The target was menaquinone-dependent protoporphyrinogen oxidase.

Target sequence: MSKKVLVAYASKSGATAGIATAIGDELRAHGHAVDLRDVARVKDIGSYDAVVLGSALYVRRWRRDAVRFLRHHADELRQRQVWLFHSGPVGPDKDQDQAMPPAVRHLAHEIGATPAVTFAGSLDPDTAKGFLARRLAAGNLAGDSRDWHKIRAWAVDISAALDATERSAWHRPSGKPRHKHPAGHFLG

Starting minibinder sequence: MYEFYPPGFNEKYFEYALQLVKEEAYEHEDEVDEPFTEDDYRYHAARVYNALSGEPEFKRAAA

Co-folded model of the target and the binder:
């Protein structure tokens, strides 16, 4: 059974948008209908069964548009399956999990979402803005730290969770055993 | 207060990293939900220091 999924992102330099795109592509490959949207352009979420929201993480903050989205839609998000991710770590820190900022943590709890998954980002001299970002992009942090295998594996976990709610209907021939949420080694 | 200093810690380099972070943070104020605190600046400065303090160009600028 397909689900209609919003994959929304708040991205500064494109790294988070690229992660959201890969998630959306994987969900589509599993038969789900996906709208991939910049979060600032999302006005109504009533037509979606599930929401995946990701934000760039800068100095322990999500982007304002992503936090505003969570606040504005909190009541509706409580009635949906919601997955959160953020991206930012590069170079030596690329594999470190990052806590949700307190404001996001409180909103995620209110919504009933599990903690955000951390994905590494990228730092490209051609897209880096600001003096410090350009200095970092010229050094040993430069490049694309994103782990596309981890990103796509997470999207597969999302698809499996969406399918699990449909399998409880038992109107389709299925011999598959019931699955628990798989423990991800990236959760800590 | 108790402070952790990694081996070879250079306070001059750290203060330079902190200066860079504060200058950059001004450009991001309207992109985040809440204002940055001194603790946020120092958190980010520590990460910048760890990434850059070994680079010759950084050392020259921080000296």
């Amino acid at each position: 059974m397909s689900k209609k999924v919003l994959v929304a992102y708040a991205s500064k330099s494109g790294a988070t948008a690229g992660i959201a795109t890969a998630i959306g592509d994987e969900l589509r490959a599993h038969g789900h209908a996906v709208d991939l949207r910049d979060v600032a352009r999302v006005k109504d979420i009533g037509s979606y069964d599930a929401v995946v929201l990701g934000s760039a993480l800068y100095v322990r903050r999500w982007r304002r548009d992503a936090v505003r989205f969570l606040r504005h839609h909190a009541d509706e998000l409580r009635q949906r399956q919601v997955w959160l991710f953020h991206s930012g770590p590069v170079g030596p820190d690329k594999d470190q999990d990052q806590a949700m900022p307190p404001a996001v943590r409180h909103l995620a709890h209110e919504i009933g979402a599990t903690p955000a998954v951390t994905f590494a980002g990228s730092l490209d001299p051609d897209t880096a803005k600001g003096f410090l970002a350009r200095r970092l992009a010229a050094g040993n942090l430069a490049g694309d730290s994103r782990d596309w295998h981890k990103i796509r594996a997470w999207a597969v976990d999302i698809s499996a969770a969406l399918d699990a709610t449909e399998r409880s209907a038992w109107h389709r021939p299925s011999g598959k055993p019931r699955h628990k949420h798989p423990a991800g080694h990236f959760l800590g | 207060m108790y402070e952790f200093y990694p081996p070879g810690f250079n306070e001059k380099y750290f203060e330079y990293a902190l200066q860079l972070v504060k200058e950059e943070a001004y450009e991001h104020e309207d992109e985040v939900d809440e204002p940055f605190t001194e603790d946020d600046y120092r958190y980010h400065a520590a990460r910048v220091y760890n990434a850059l303090s070994g680079e010759p160009e950084f050392k020259r600028a921080a000296a």

All structures and outcomes below came from a structural model and remain unverified predictions, not measurements.

## Variant 1: positions 40 and 57

The binder received glutamine in place of Asp40 and leucine in place of Glu57. Asp40, in helix 2, had formed salt bridges with target Arg60 and Arg61, while Glu57, in helix 3, had only grazed target Arg135. Under these substitutions, predicted binding was far worse, and the starting design was kept. The variant could not be placed reliably on the target. Losing the charge that paired with the arginines was the likelier cause, though neither substitution was tested alone.

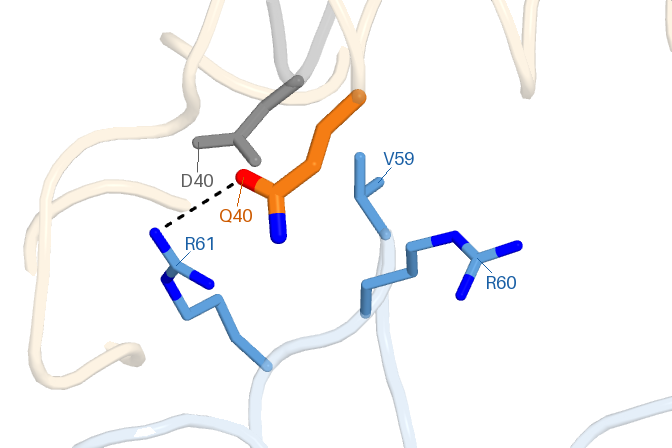
Glutamine (orange) in place of binder Asp40 (gray), with target Val59, Arg60 and Arg61 in blue. Each close-up shows one of several predicted models, with close polar atoms joined by dashes; the text goes by what most predictions agree on, which may be fewer bonds.

## Variant 2: position 34

Aspartate went in place of Glu34, a binder loop residue whose backbone had hydrogen-bonded to target Arg61. If tested, this variant was expected to come out about level with the starting design, which stayed. Asp34 rested against Arg61, and binder His28 gained a hydrogen bond to target Lys12. A shorter acid apparently served equally well in this setting.

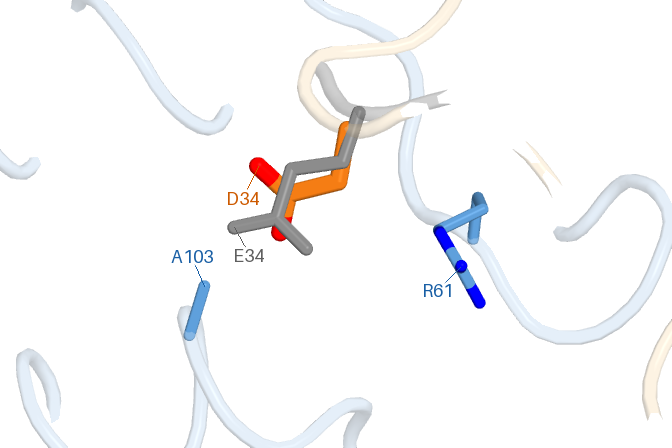
Aspartate in place of binder Glu34, with target Arg61 and Ala103.

## Variant 3: positions 31 and 40

This variant had isoleucine in place of Glu31 and threonine in place of Asp40. Glu31, at the end of helix 1, had formed salt bridges with target Lys12 and Arg63 and a backbone-to-backbone hydrogen bond with target Arg64. Asp40 had paired with target Arg60 and Arg61. In summary, predicted binding moved steeply downward from the starting design, and both substitutions were dropped. No dependable complex emerged, plausibly because a positively charged surface had lost two acidic partners.

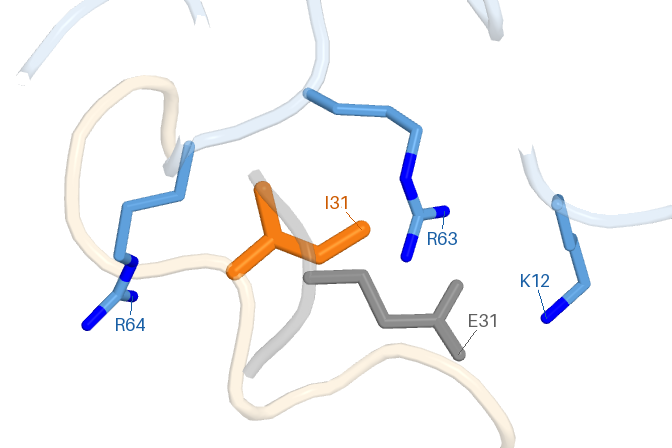
Isoleucine in place of binder Glu31, laid onto the earlier design's pose, with target Lys12, Arg63 and Arg64.

## Variant 4: positions 31 and 59

The binder took aspartate in place of Glu31, the partner of target Lys12 and Arg63, and arginine in place of Lys59, which had made no lasting contact from helix 3. After these substitutions, computed affinity was about the same, and neither was kept. Asp31 preserved the salt bridges and backbone bond, while binder Arg59 stayed out of the interface. Charge seemed to matter more than length at position 31.

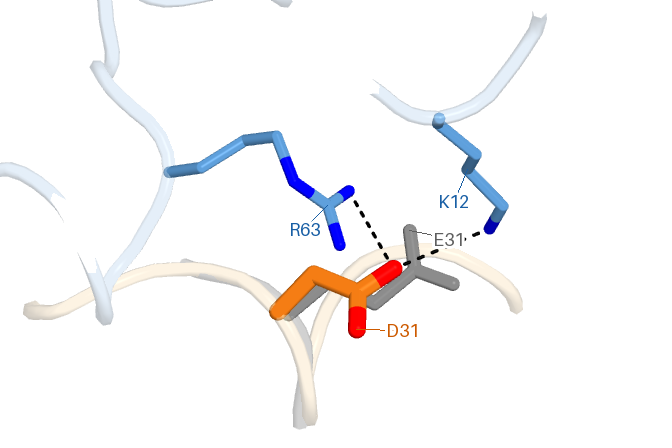
Aspartate in place of binder Glu31, with target Lys12 and Arg63.

## Variant 5: positions 20 and 31

Helix 1 received tryptophan in place of Leu20 and glutamine in place of Glu31. Leu20 had nestled against target Phe131 and Leu132, and Glu31 had bridged target Lys12 and Arg63. Given these substitutions, the variant was expected to fall short of the starting design, and it was set aside. Its bound position was uncertain. Neutral glutamine could form no salt bridges and tryptophan may have been too bulky, so either could have been responsible.

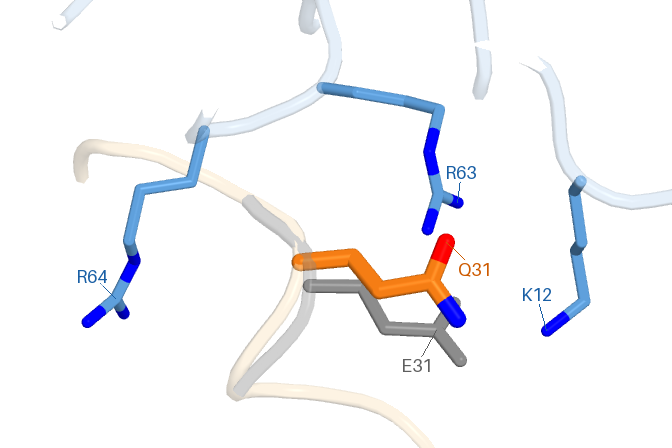
Glutamine in place of binder Glu31, overlaid on the earlier design's pose, with target Lys12, Arg63 and Arg64.

## Variant 6: positions 24 and 55

Tryptophan went in place of binder Glu24, and tyrosine in place of Glu55. From helix 1, Glu24 had touched target Leu132 and hydrogen-bonded to target Tyr58 and the Ala133 backbone. Glu55, in a loop, had brushed target Asn140. Under this pair, modelled binding was worse, and the starting design remained. No trustworthy pose was found. A large ring may have fitted poorly among the polar contacts at position 24, although the tyrosine could also have contributed.

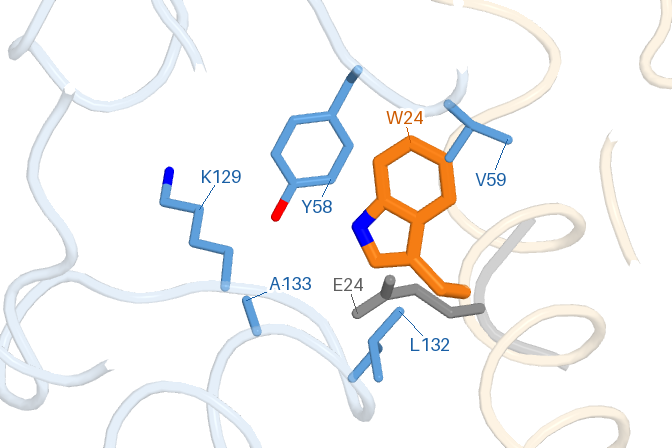
Tryptophan in place of binder Glu24, with target Tyr58, Val59, Lys129, Leu132 and Ala133.

## Variant 7: position 57

The only substitution was aspartate in place of binder Glu57, which had just reached target Arg135. If tested, the variant was expected to come out ahead of the starting design, and it became the best design so far. Asp57 still hardly met Arg135. However, binder Glu23 now lay against target Phe131, and binder Glu24 gained contact with target Gly130 and a hydrogen bond to the Phe131 backbone. The benefit may therefore have been indirect, through the seating of helix 1.

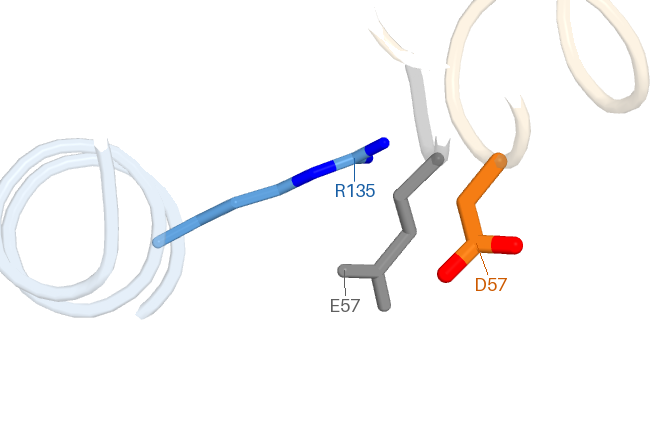
Aspartate in place of binder Glu57, with target Arg135.

## Variant 8: positions 23 and 41

Leucine went in place of both Glu23 and Tyr41 in the binder. Glu23 had leaned on target Phe131, and Tyr41, in helix 2, had skimmed target Val59. In summary, predicted binding moved upward, and both leucines were carried forward. Each kept its predecessor's contact. Leucine was plausibly a better neighbor than a charged glutamate for the nonpolar Phe131 ring, but the gain could not be assigned to either substitution.

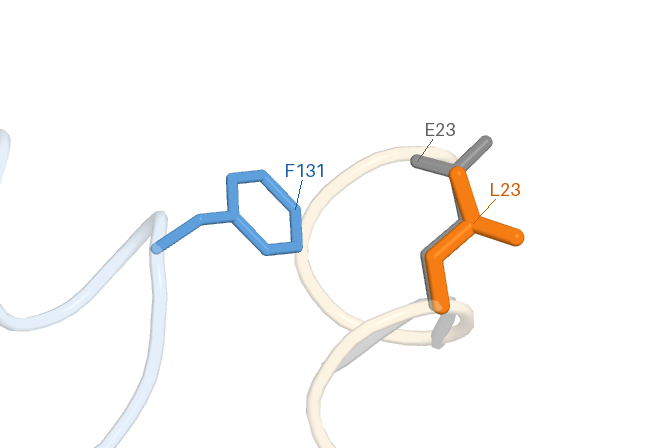
Leucine in place of binder Glu23, with target Phe131.

## Variant 9: positions 41 and 44

Helix 2 received tyrosine in place of Leu41, which had lightly touched target Val59, and isoleucine in place of His44, which had packed against that valine. After these substitutions, predicted affinity was far lower than for the best design so far, and both were discarded. Ile44 still met Val59, Tyr41 held no consistent contact, and binder Glu24 lost its hydrogen bond to the target Ala133 backbone. Branched isoleucine may have altered the fit, but these modest changes did not explain so large a drop.

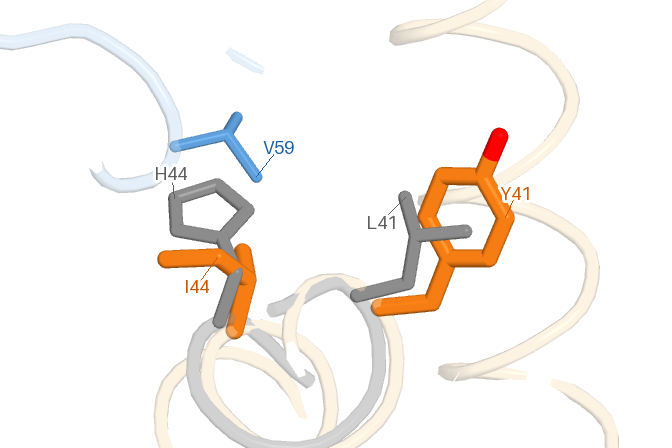
Isoleucine in place of binder His44 and tyrosine in place of Leu41, with target Val59.

## Variant 10: position 24

Aspartate went in place of binder Glu24, which by then had contacted target Gly130, Phe131 and Leu132 and hydrogen-bonded to the target backbone from Phe131 to Ala133. Under this substitution, predicted binding was better, giving a new best design so far. Asp24 gave up those hydrogen bonds but stayed against Phe131 and Leu132, and it bonded to target Tyr58 through both side chain and backbone. The backbone of binder Ala25 also bonded to Tyr58, and binder Glu34 settled against target Arg61. The shorter acid probably let helix 1 draw closer to Tyr58.

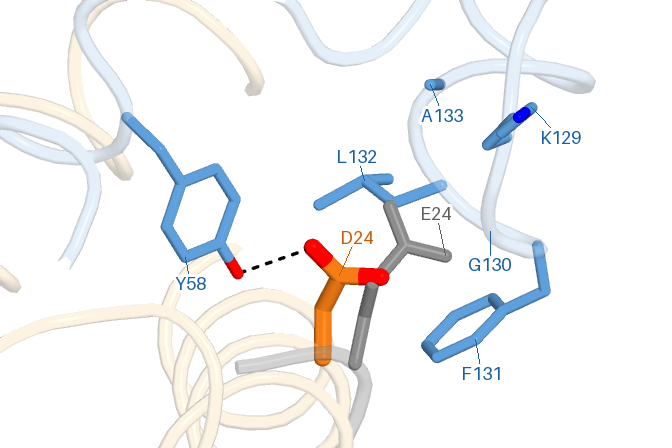
Aspartate in place of binder Glu24, with target Tyr58 and Lys129 through Ala133.

## Variant 11: positions 25 and 26

Helix 1 took valine in place of Ala25, whose backbone had bonded to target Tyr58, and glutamate in place of Tyr26, which had lacked a stable contact. Given these substitutions, the variant was expected to roughly equal the best design so far, and it was not adopted. Val25 kept the bond and added packing against Tyr58, while Glu26 remained unengaged. Binder Asp39 and Tyr43 gained hydrogen bonds to target Arg60 and Gln98, respectively, but binder Asp40 lost its packing against Arg60. These shifts may have offset one another.

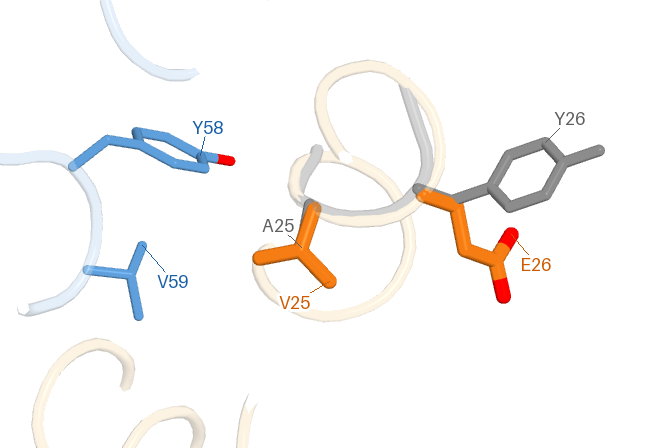
Valine in place of binder Ala25 and glutamate in place of Tyr26, with target Tyr58 and Val59.

## Variant 12: position 31

Arginine went in place of binder Glu31, the acid paired with target Lys12 and Arg63. If tested, this variant was expected to come out behind the best design so far, so glutamate stayed. The backbone bond to target Arg64 survived and binder His28 gained packing against Lys12, but the salt bridges vanished and Arg31 sat near the like-charged Arg63. This lone substitution gave the clearest sign that the site preferred a negative charge.

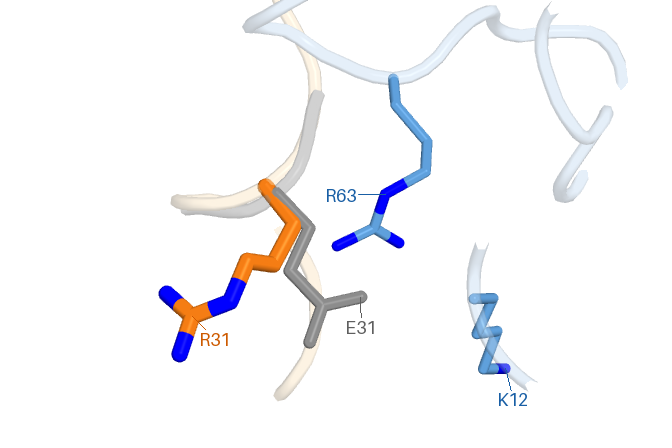
Arginine in place of binder Glu31, with target Lys12 and Arg63.

## Variant 13: positions 30, 34 and 55

The binder received phenylalanine in place of Asp30, aspartate in place of Glu34 and alanine in place of Glu55. The Asp30 backbone, in helix 1, had bonded to target Arg64. Glu34 had touched target Arg61 and bonded to the target Ala103 backbone, and Glu55 had by then formed a salt bridge with target Arg135. In summary, predicted binding moved downward, and none was retained. Phe30 kept the backbone bond, but Asp34 and Ala55 scarcely reached their partners. Either loss could have mattered: Asp34 had been harmless in variant 2, but Glu34 had not yet bonded to Ala103 at that stage.

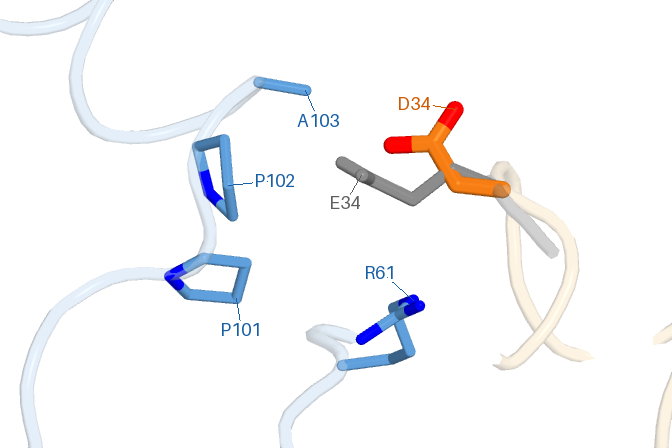
Aspartate in place of binder Glu34, with target Arg61, Pro101, Pro102 and Ala103.

## Variant 14: position 9

Tyrosine went in place of Phe9, a binder loop residue with no persistent target contact. After this substitution, modelled affinity was essentially the same, and the best design so far stood. Tyr9 did not engage the target either, so its added hydroxyl probably had little to contribute.

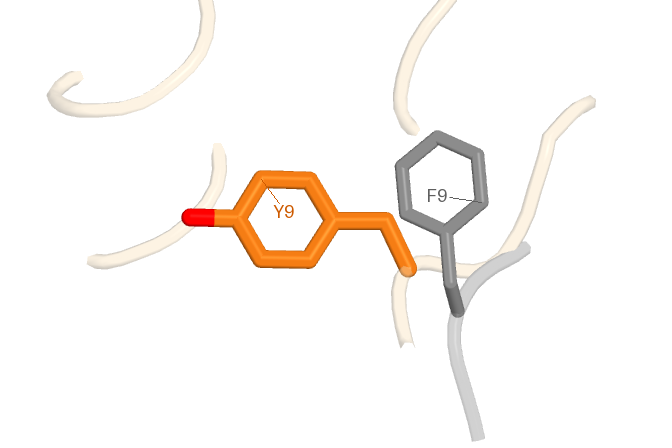
Tyrosine in place of binder Phe9, with no target residue near enough to draw.

## Variant 15: positions 25, 29 and 47

The binder took valine in place of Ala25, arginine in place of Glu29 and isoleucine in place of Arg47. In helix 1, the Ala25 backbone had bonded to target Tyr58, and Glu29 had held no regular contact. Arg47, in helix 2, had formed a salt bridge with target Asp93. Given these substitutions, the variant was expected to surpass the best design so far, and all three were kept.

Val25 again added packing against Tyr58, Arg29 grazed target Arg64, and Ile47 only brushed target Asp93 and Leu141. Binder Asp33 left target Val67 and Arg71 for a salt bridge with target Arg68, and binder Glu31 gained packing against target Lys12. Target Arg60 gained a bond to the binder's Asp39 backbone but lost packing with Asp40. Since Val25 had brought no net gain in variant 11, the other substitutions or the combination probably mattered.

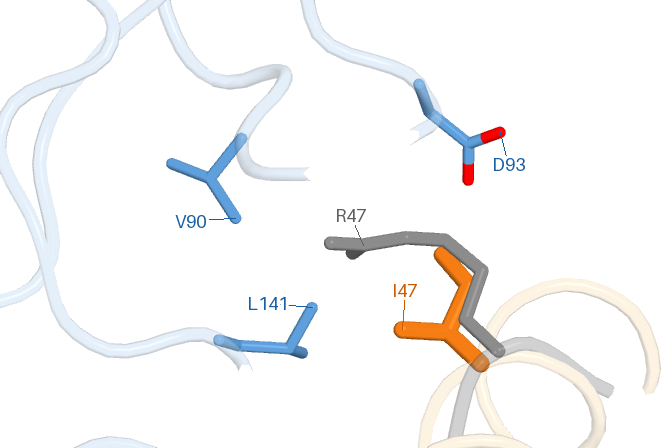
Isoleucine in place of binder Arg47, with target Val90, Asp93 and Leu141.

## The resulting design

Variant 15 was the overall best, with a confidently modelled interface and far better predicted binding than the start. It carried Leu23, Asp24, Val25, Arg29, Leu41, Ile47 and Asp57.

Final sequence: MYEFYPPGFNEKYFEYALQLVKLDVYEHRDEVDEPFTEDDLRYHAAIVYNALSGEPDFKRAAA

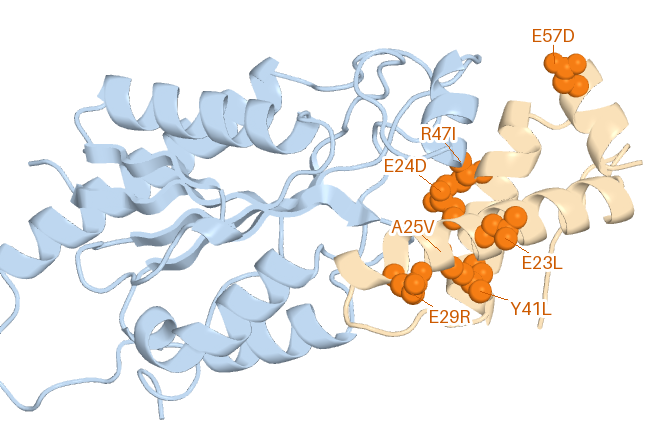
The whole final complex, with the target pale blue, the binder pale orange and side chains that differ from the start as orange spheres.

## What the predictions favored

The predictions favored acids facing the target's basic surface: glutamate or aspartate at binder position 31 for target Lys12 and Arg63, and aspartate at 40 for target Arg60 and Arg61. Binder Asp33, Glu34 and Glu55 added further salt bridges.

They also favored the short Asp24, hydrogen-bonded to target Tyr58, amid largely nonpolar packing. Binder Leu20, Leu23, Val48 and Leu52 covered target Phe131, Leu132 and Leu136, while binder Val25, His28, Phe36 and His44 gathered around target Tyr58 and Val59. The salt bridge to target Asp93 appeared dispensable.

The clearest thing to avoid was a positive charge at binder position 31. Neutral residues at 31, 40 or 55, tryptophan at 20 or 24, and isoleucine at 44 also accompanied weaker predicted binding, though each was seen only alongside other substitutions.